# Mutations in a nanobody against a winged helix-turn-helix domain

The target is an ArnR1-like winged helix-turn-helix domain-containing protein from Thermoplasmata.

Target sequence: MADHHVMEKPDLYVVSRLLDRLWRQNGPMLKTRLQVASNINYDVFKKYLVWMTEHGLVRIEDSDDGHERVVLTQKGEQAYAKLINWINEVIHNRAPT

Starting nanobody: DVQLVESGGGLVQAGGSLRLSCAASGFTFSDSTMYWGRQAPGKGREWVSGIFPEGGITAYASSVKGRFTISRDNAKNTLYLQMNNLKPEDTALYYCVKRDYYYDDETGKEKWIDYWGQGTQVTVSS

Structure prediction before any mutation:
Amino acid sequence: MADHHVMEKPDLYVVSRLLDRLWRQNGPMLKTRLQVASNINYDVFKKYLVWMTEHGLVRIEDSDDGHERVVLTQKGEQAYAKLINWINEVIHNRAPT
Amino acid sequence: DVQLVESGGGLVQAGGSLRLSCAASGFTFSDSTMYWGRQAPGKGREWVSGIFPEGGITAYASSVKGRFTISRDNAKNTLYLQMNNLKPEDTALYYCVKRDYYYDDETGKEKWIDYWGQGTQVTVSS
């Protein structure tokens, strides 16, 4: 968890893309696979993962293979739905995926 | 108390179409994310498609994208799966699925459990 007195405001497009990948996975997703699927560099990915975890949108799950997996929470699912619904209503033919 | 009853399965030729329905009761359907799953002979259960409560956001397994369309009618508490251009590999028992989230006191983490209906058989002949 990043311990800064100043909180960064996330790019909601990046947040929505990470949530989209997790929702389409429909289950725990390897942390490294999520990073690759989101097409962002590791340092940026780590910051977003921390922010999303702190806000309860995702959680990190250890597995018996020693690798961490990212799990979409119910709050994260609901946040994704609200973001995508707004984008679709406003930017119909340019909705992000 | 959750009850999910699938219907609409049957025998169809390759290239054909079927529309599956799922009648839901025992929960607030309009607030629930719903899924279709399937189980082919000799295989485990697999996720097919999901749809959010408002119906505008959907997702599909890659093997069915472009051929299957999930939809819902919240006034009738009914989930649908329109299946077009069916292939022999789509042969499976198709299930309506509801995911419930709960807090697991032992791990201190949110988890989920899936409720599955009885399933409706789809058989695609070559």

Every structure here is modelled and every binding outcome computed from such models, so each effect described is a prediction, not a laboratory result.

## Phenylalanine 52 to tyrosine, with glutamate 54 to threonine

Residues are numbered straight along each chain. Both of these binder positions sit in CDR2, the second binding loop. The first mutation adds a hydroxyl to an aromatic ring; the second swaps an acid for a small, neutral, polar side chain. How does the pair compare with the parent, which is the starting design?

The pair is predicted to bind worse, so the starting design remains the parent. The contacts cannot say why: neither the parent nor the variant gets a placement on the target that the model trusts, and no contact can be compared before and after. With two mutations made together, the fall cannot be pinned on either.

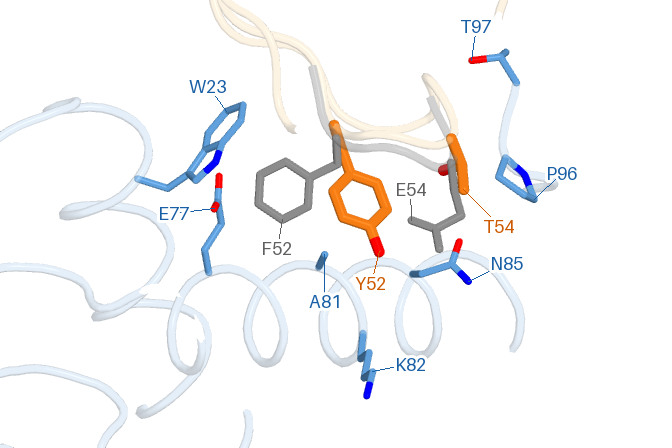
Close-up of phenylalanine 52 to tyrosine and glutamate 54 to threonine, with the old side chains gray, the new ones orange and target residues, including Trp23, Ala81 and Asn85, blue. Dashes in these pictures mark polar contacts in a single prediction; the text follows the consensus of the predictions, so the two can differ.

## Threonine 33 to histidine

Position 33 lies in CDR1, the first binding loop. Histidine is larger than threonine and brings an aromatic ring that can also hydrogen-bond. Does that matter to the starting design?

Predicted affinity barely moves, and the parent is unchanged. Neither version is placed reliably, so nothing can be said about what either side chain does at the target's surface. The result describes histidine in this parent only; a side chain's value can depend on its surroundings.

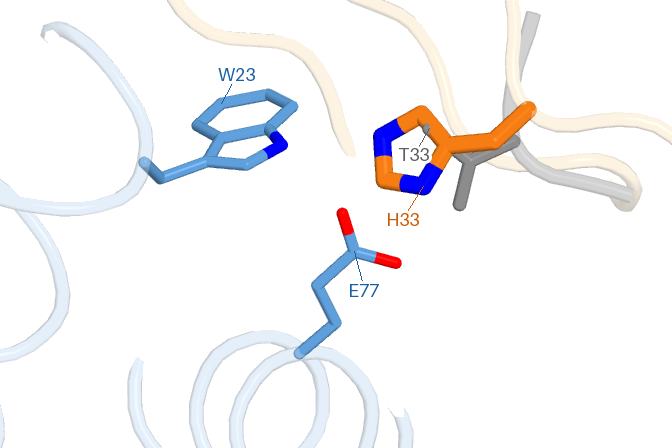
Close-up of threonine 33 to histidine, with target residues Trp23 and Glu77.

## Tryptophan 112 to tyrosine

Tryptophan 112 is in CDR3, the third and longest binding loop. Tyrosine keeps an aromatic ring but is smaller and carries a hydroxyl. Is the exchange felt?

It is predicted to be tolerated, with binding about level with the parent's. That is no gain, so tryptophan stays. The model is unsure how both versions sit, leaving no dependable contact to explain the tie.

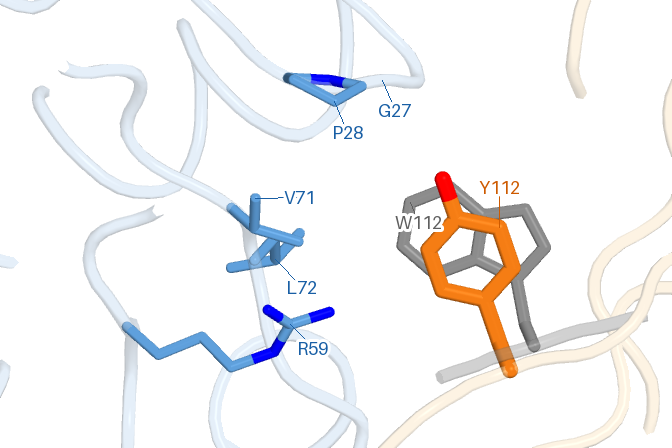
Close-up of tryptophan 112 to tyrosine, with target residues including Gly27, Pro28, Val71 and Leu72.

## Glycine 56 to aspartate, with arginine 99 to asparagine

Here CDR2 gains a negative charge at position 56, while CDR3 loses a positive one at position 99. What does this double shift towards negative charge do?

By the model, the variant is less likely to bind than the parent, and both mutations are dropped. No reliable contacts exist for either residue, before or after. Charge may play a part, but this round cannot show it, nor separate one mutation from the other.

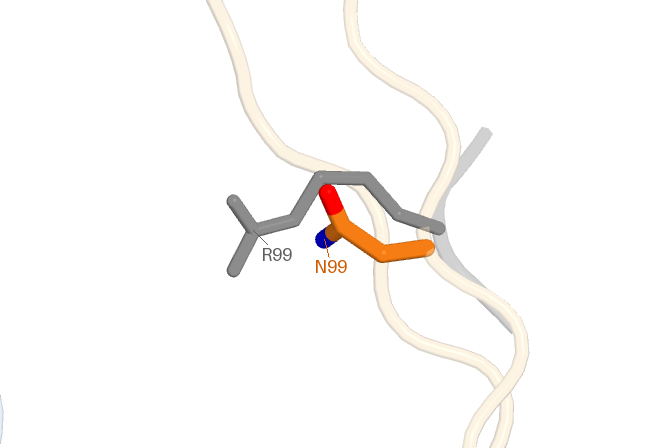
Close-up of arginine 99 to asparagine, with the old binder laid onto the new pose and no target residue near enough to be drawn.

## Threonine 33 to tyrosine, with isoleucine 57 to tyrosine

One tyrosine enters CDR1 and another enters CDR2, replacing a small polar residue and a greasy one. Do two more aromatic rings help the starting design?

Predicted binding is weaker, and the parent keeps Thr33 and Ile57. Aromatic residues are common in binding loops, but adding them is no guarantee of a better fit. The models give no settled position for either tyrosine, so the cause stays open.

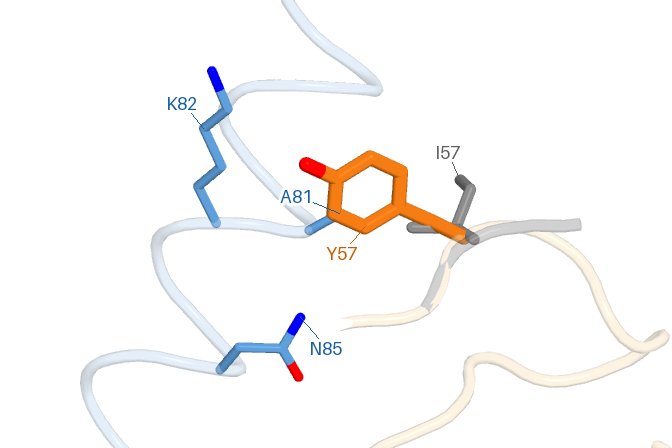
Close-up of isoleucine 57 to tyrosine, with the old binder laid onto the new pose and target residues Ala81, Lys82 and Asn85.

## Isoleucine 57 to arginine, with tyrosine 101 to methionine

In CDR2, a greasy side chain becomes a long, positively charged one. In CDR3, an aromatic ring with a hydroxyl becomes a flexible, uncharged chain. Is this a better combination?

The pair is predicted to be damaging, and neither mutation is carried forward. Once again the contacts are silent, because the model commits to no placement for the parent or the variant. The loss belongs to the pair, not to arginine or methionine alone.

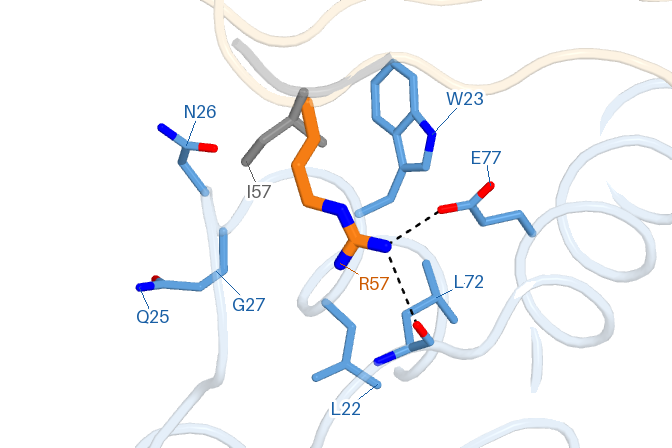
Close-up of isoleucine 57 to arginine, with the old binder laid onto the new pose and target residues including Trp23, Asn26, Leu72 and Glu77.

## Tryptophan 112 to valine

Position 112 in CDR3 changes again, this time from a large aromatic to a small, greasy side chain. Does the starting design miss the ring?

Apparently not: predicted affinity is roughly the same, and the parent still stands. The new valine makes no lasting contact with the target. The parent's tryptophan cannot be placed with confidence, so there is no way to tell what contact, if any, was given up.

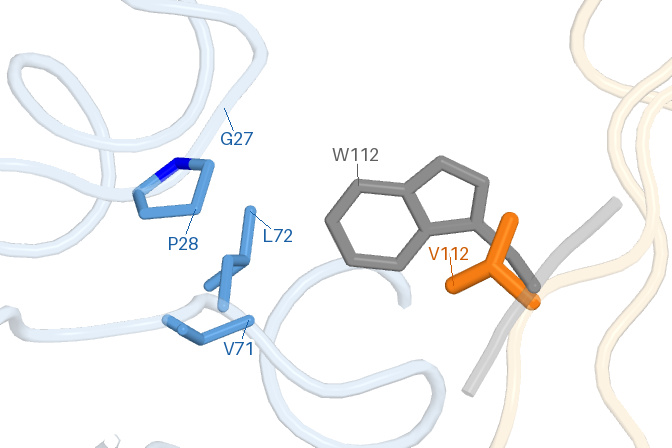
Close-up of tryptophan 112 to valine, with target residues Gly27, Pro28, Val71 and Leu72.

## Threonine 33 to valine, with isoleucine 57 to serine

These mutations run in opposite directions: CDR1 trades a hydroxyl for a greasy methyl group, while CDR2 trades a greasy side chain for a small polar one. Where does the balance fall?

The variant is predicted to bind worse than the starting design, which remains the parent. Neither residue has a trustworthy position in either model, so the contacts offer no reason, and the two effects cannot be told apart.

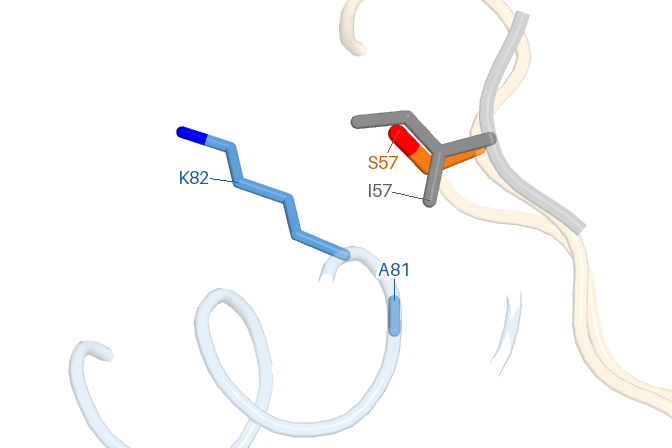
Close-up of isoleucine 57 to serine, with the old binder laid onto the new pose and target residues Ala81 and Lys82.

## Tyrosine 35 to lysine, with aspartate 114 to glutamine

In CDR1 an aromatic residue becomes a positively charged one. Near the end of CDR3 a negative charge gives way to a neutral amide. How does the starting design respond?

Predicted affinity rises by a large margin, and this variant becomes the parent. The interface can now be read: the side chain of Lys35 hydrogen-bonds to the backbone of the target's Trp23 and packs against that residue, while Gln114 hydrogen-bonds to the target's Asn26. The old contacts are unknown, so the gain is shared between the two mutations. One plausible reason is that both new side chains are polar and find polar partners.

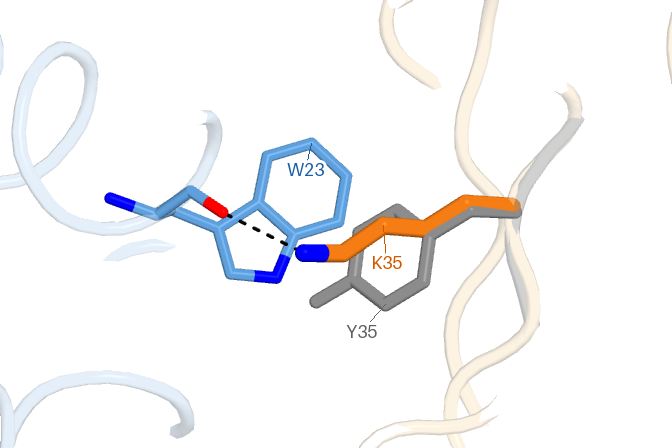
Close-up of tyrosine 35 to lysine, with the old binder laid onto the new pose and target residue Trp23.

## Tyrosine 101 to tryptophan, with glutamine 114 to aspartate

Both mutations are in CDR3 of the new parent. One enlarges an aromatic side chain and removes its hydroxyl; the other restores the acid at position 114. Does the parent gain from them?

No: predicted binding is weaker, and the parent with Lys35 and Gln114 is kept. Tyr101 packs against the target's Thr73, Gln74 and Glu77. Trp101 keeps the first two and adds Leu72, but leaves Glu77. Asp114 has no steady contact in place of glutamine's hydrogen bond to Asn26. Binder Arg99 now bonds to Asn26 but gives up its bond to the backbone of Gln25. Lys35 loses its hydrogen bond to Trp23, and Phe52 its packing on Tyr80. The lost polar contacts probably contribute, though the blame cannot be divided.

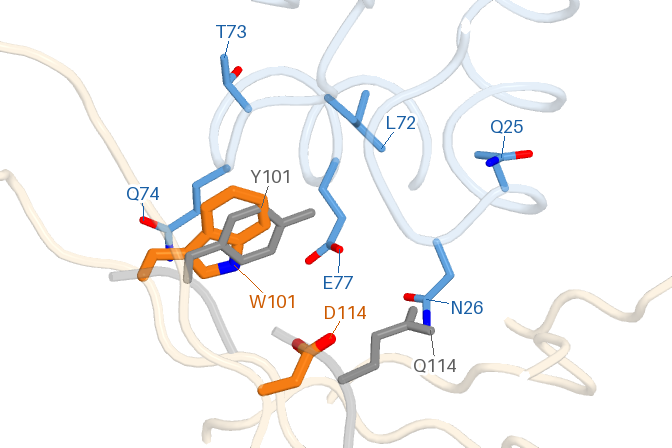
Close-up of tyrosine 101 to tryptophan and glutamine 114 to aspartate, with target residues including Asn26, Leu72, Gln74 and Glu77.

## Lysine 35 to isoleucine

This mutation stands alone. It replaces the parent's charged CDR1 side chain with a greasy one that cannot hydrogen-bond. Can position 35 do without its polar group?

The model expects weaker binding, so lysine stays. Lys35 had both a hydrogen bond to the backbone of Trp23 and packing on that residue; Ile35 keeps no steady contact with the target. Nearby, Thr33 also stops packing on the target's Glu77. The likely reason is that isoleucine cannot replace the lost hydrogen bond.

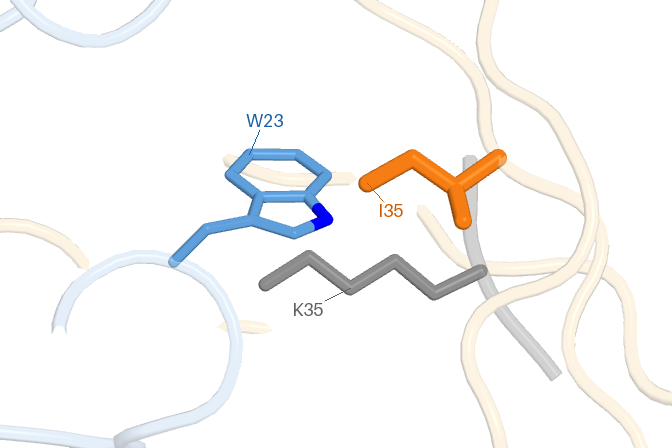
Close-up of lysine 35 to isoleucine, with target residue Trp23.

## Lysine 35 to glutamate, with glycine 56 to threonine

Position 35 now goes from positive to negative, and the CDR2 glycine gains a side chain. Is a charged residue at 35 enough, whatever its sign?

The double mutant is predicted to bind far worse, and the parent is unchanged. The model loses its grip on how the binder sits, so no new contacts can be trusted. In the parent, Lys35 bonds to and packs on Trp23, while Gly56 makes only slight contact with the target's Thr97. The charge reversal at 35 is the likelier culprit, but threonine 56 came with it and is not cleared.

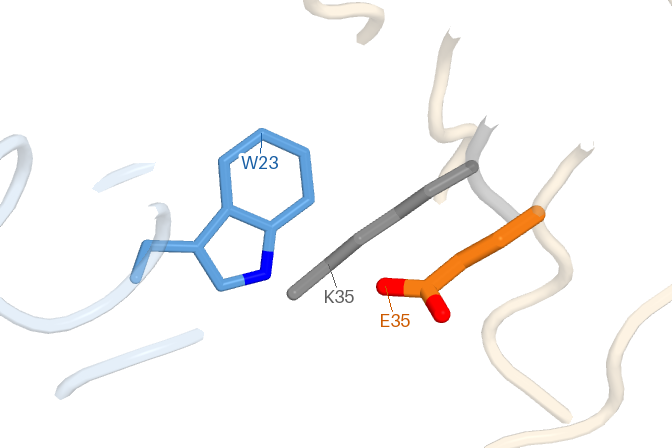
Close-up of lysine 35 to glutamate, with target residue Trp23.

## Threonine 33 to histidine, with lysine 35 to histidine

Two histidines enter CDR1 together, one replacing a small polar residue and the other a long charged one. How do they fare in a parent that already carries Gln114?

This pair is predicted to be strongly advantageous, and it defines a new parent with His33, His35 and Gln114. Thr33 packed on the target's Trp23 and Glu77; His33 hydrogen-bonds to Trp23 and still packs on Glu77. His35 packs on Trp23 without lysine's hydrogen bond. Elsewhere, Tyr60 makes a backbone hydrogen bond to Arg24, Tyr101 bonds to Glu77, and Trp112 packs on Val71. Lys109 no longer sits close to the like-charged Arg59. Against that, Trp47 leaves Trp23 and Phe52 leaves Glu77. Histidine's mix of aromatic and polar character may suit this spot, but the credit belongs to the pair.

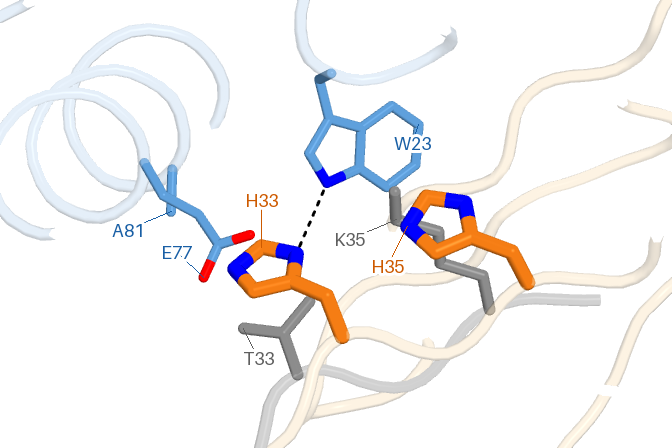
Close-up of threonine 33 to histidine and lysine 35 to histidine, with target residues Trp23, Glu77 and Ala81.

## Tryptophan 112 to glutamine

A single CDR3 mutation replaces a bulky aromatic with a slimmer amide. What does it do in the two-histidine parent?

Predicted affinity rises plainly, and Gln112 joins the parent. Trp112 packed on the target's Gly27, Pro28 and Val71. Gln112 keeps Val71, and its side chain hydrogen-bonds to the backbone of Gly27 and Leu72. In addition, Arg99 packs on Trp23 and bonds to Asn26, and Lys109 packs on Arg59. An amide can bond to exposed backbone where tryptophan mostly offers bulk, which probably accounts for part of the gain.

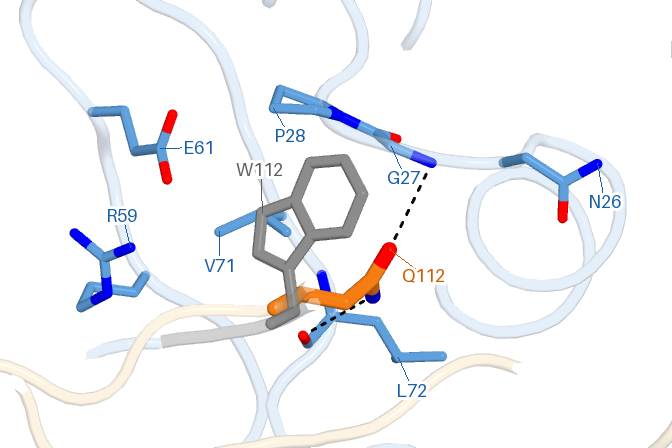
Close-up of tryptophan 112 to glutamine, with target residues including Gly27, Arg59, Val71 and Leu72.

## Histidine 33 to aspartate

The CDR1 histidine becomes a smaller, negatively charged residue that can still hydrogen-bond. Is hydrogen bonding all that position 33 needs?

The mutation is predicted to be damaging, and His33 is retained. Asp33 does keep the hydrogen bond to Trp23 and even packs on it, but it also puts a negative charge close to the target's Glu77, where histidine packed. That repulsion is a likely reason for the loss. Trp47 gains packing on Gln25, while Phe52 loses Asn85.

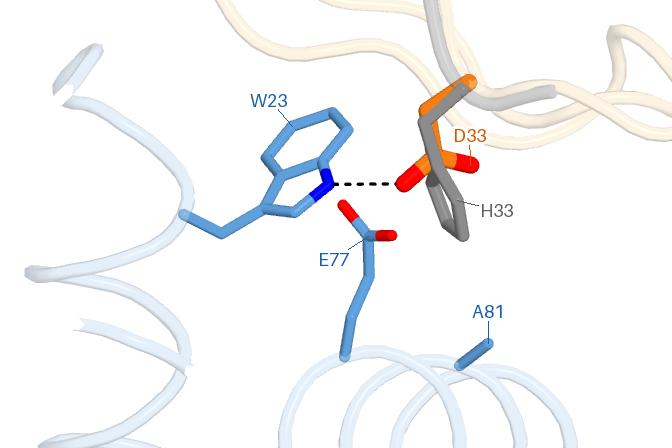
Close-up of histidine 33 to aspartate, with target residues Trp23, Glu77 and Ala81.

## Histidine 33 to asparagine, with tyrosine 101 to isoleucine

Asparagine is polar like histidine, but smaller and without a ring. Isoleucine removes both the ring and the hydroxyl at position 101. Can the parent absorb both?

By the model, it is much less likely to bind, and both mutations are rejected. The variant has no believable placement. In the parent, His33 bonds to Trp23 and packs on Glu77, and Tyr101 packs on Thr73, Gln74 and Glu77 while also bonding to Glu77. Isoleucine's side chain cannot make that bond, a probable weakness, but the share owed to each mutation is unknown.

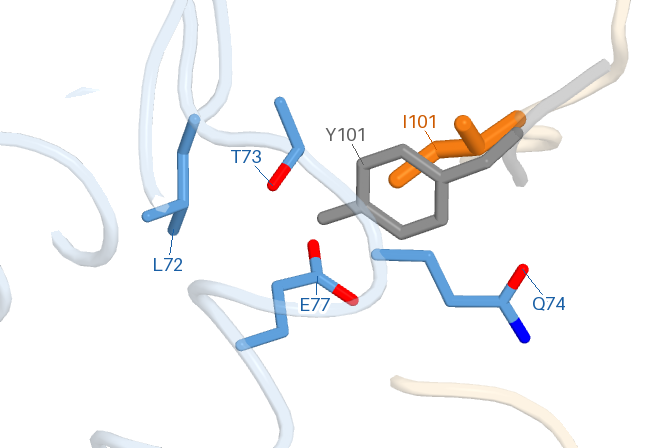
Close-up of tyrosine 101 to isoleucine, with target residues Leu72, Thr73, Gln74 and Glu77.

## Phenylalanine 52 to glutamate, with arginine 99 to glutamine

CDR2 loses a greasy ring and gains a negative charge, while CDR3 loses a positive charge but keeps a polar side chain. What happens to the parent?

Predicted binding is far weaker, and the parent holds. Phe52 packs on the target's Trp23, Tyr80, Ala81, Ile84 and Asn85. Arg99 hydrogen-bonds to the backbone of Trp23 and Gln25 and to Asn26, and packs on Trp23 and Asn26. After the mutations, no confident arrangement remains. A charged glutamate is probably a poor stand-in for phenylalanine in so greasy a patch, though the loss of arginine may matter as well.

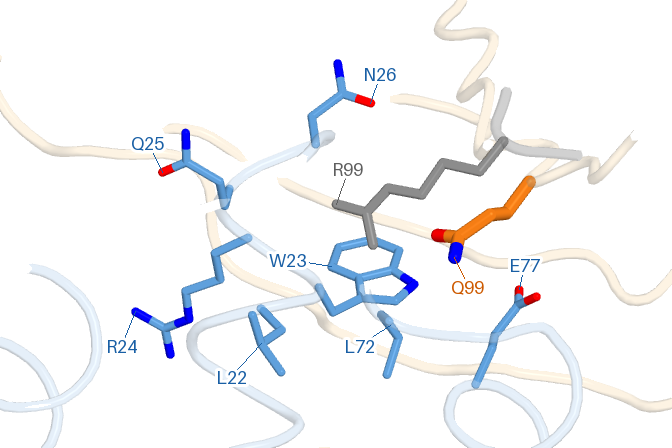
Close-up of arginine 99 to glutamine, with target residues including Trp23, Gln25, Asn26 and Glu77.

## Histidine 33 to threonine, with glutamine 112 to asparagine

Threonine returns to position 33, and the amide at position 112 is kept on a shorter side chain. Are these mild changes harmless?

Far from it: the variant is predicted to bind much worse, and the parent is not replaced. Thr33 packs on Trp23 but lacks histidine's hydrogen bond and its contact with Glu77. Asn112 bonds to Arg59 and the backbone of Leu72, losing Gly27 and Val71. Phe52 leaves Ile84 and Asn85, and Arg99 no longer packs on Trp23. There are gains too: Ala59 packs on Trp23, and Glu110 forms a salt bridge with Arg59. The shorter side chains may reach less of the surface, but the contacts do not fully explain so large a drop.

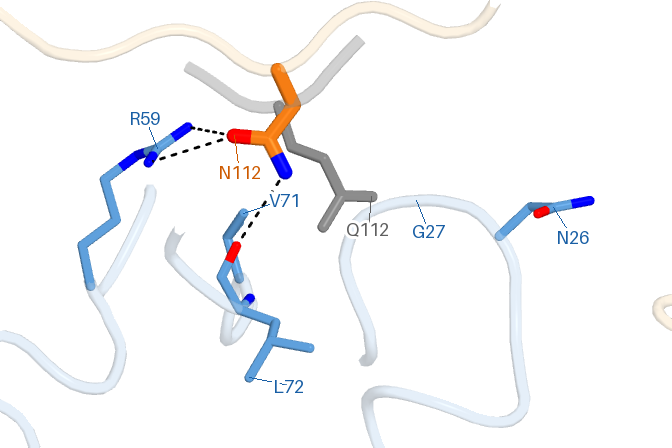
Close-up of glutamine 112 to asparagine, with target residues including Gly27, Arg59, Val71 and Leu72.

## The best design

The best design is therefore the parent with His33, His35, Gln112 and Gln114. It is predicted to bind far better than the starting nanobody, and its modelled interface is confident.

Best nanobody: DVQLVESGGGLVQAGGSLRLSCAASGFTFSDSHMHWGRQAPGKGREWVSGIFPEGGITAYASSVKGRFTISRDNAKNTLYLQMNNLKPEDTALYYCVKRDYYYDDETGKEKQIQYWGQGTQVTVSS

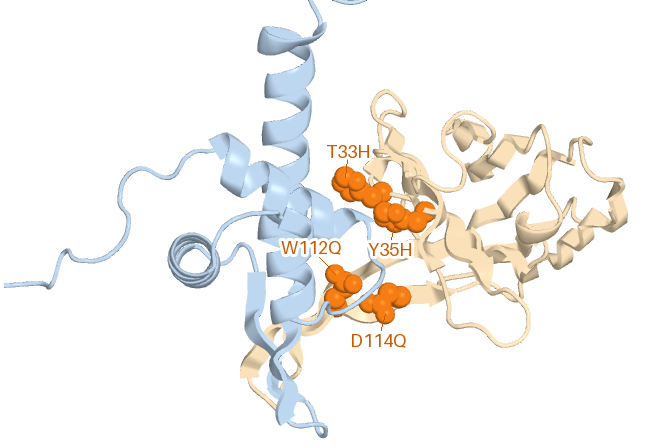
The whole final complex, with the target pale blue, the binder pale orange and the side chains that differ from the start shown as orange spheres.

## What this target wants from a binder

The predictions favor a binder that surrounds the target's Trp23 and reaches both the greasy helix face beside it and the polar loop around Asn26.

In CDR1, they favor histidine at 33 and 35. At 33, a side chain that bonds to Trp23 and packs on Glu77 looks best. Aspartate alone is worse there, so a negative charge near Glu77 is best avoided. Histidine 33 made no difference in the starting design, so its value seems to depend on context. At 35, lysine and histidine both appear in improved pairs, while isoleucine alone loses ground.

In CDR2, the modelled contacts favor greasy side chains: Phe52 against Trp23, Tyr80, Ala81 and Ile84, and Ile57 against Ile84 and Asn88. Every replacement tried at either position did worse, but always alongside another mutation.

In CDR3, Arg99 and Tyr101 carry much of the polar contact, with Trp23, Gln25 and Asn26 for the arginine and Glu77 for the tyrosine. Their replacements also failed only in pairs, so keeping both is prudent, not proven. Position 112 gives the clearest lesson: glutamine, tested alone, improves on tryptophan by bonding to the target's backbone. Shortening it to asparagine came with a large predicted loss, but threonine 33 was present too. At 114, neutral glutamine looks preferable to aspartate, again only from paired changes.

Overall, the predictions favor aromatic or greasy side chains against the helices, neutral or positive polar ones near Asn26 and the exposed backbone, and no added acid beside Glu77.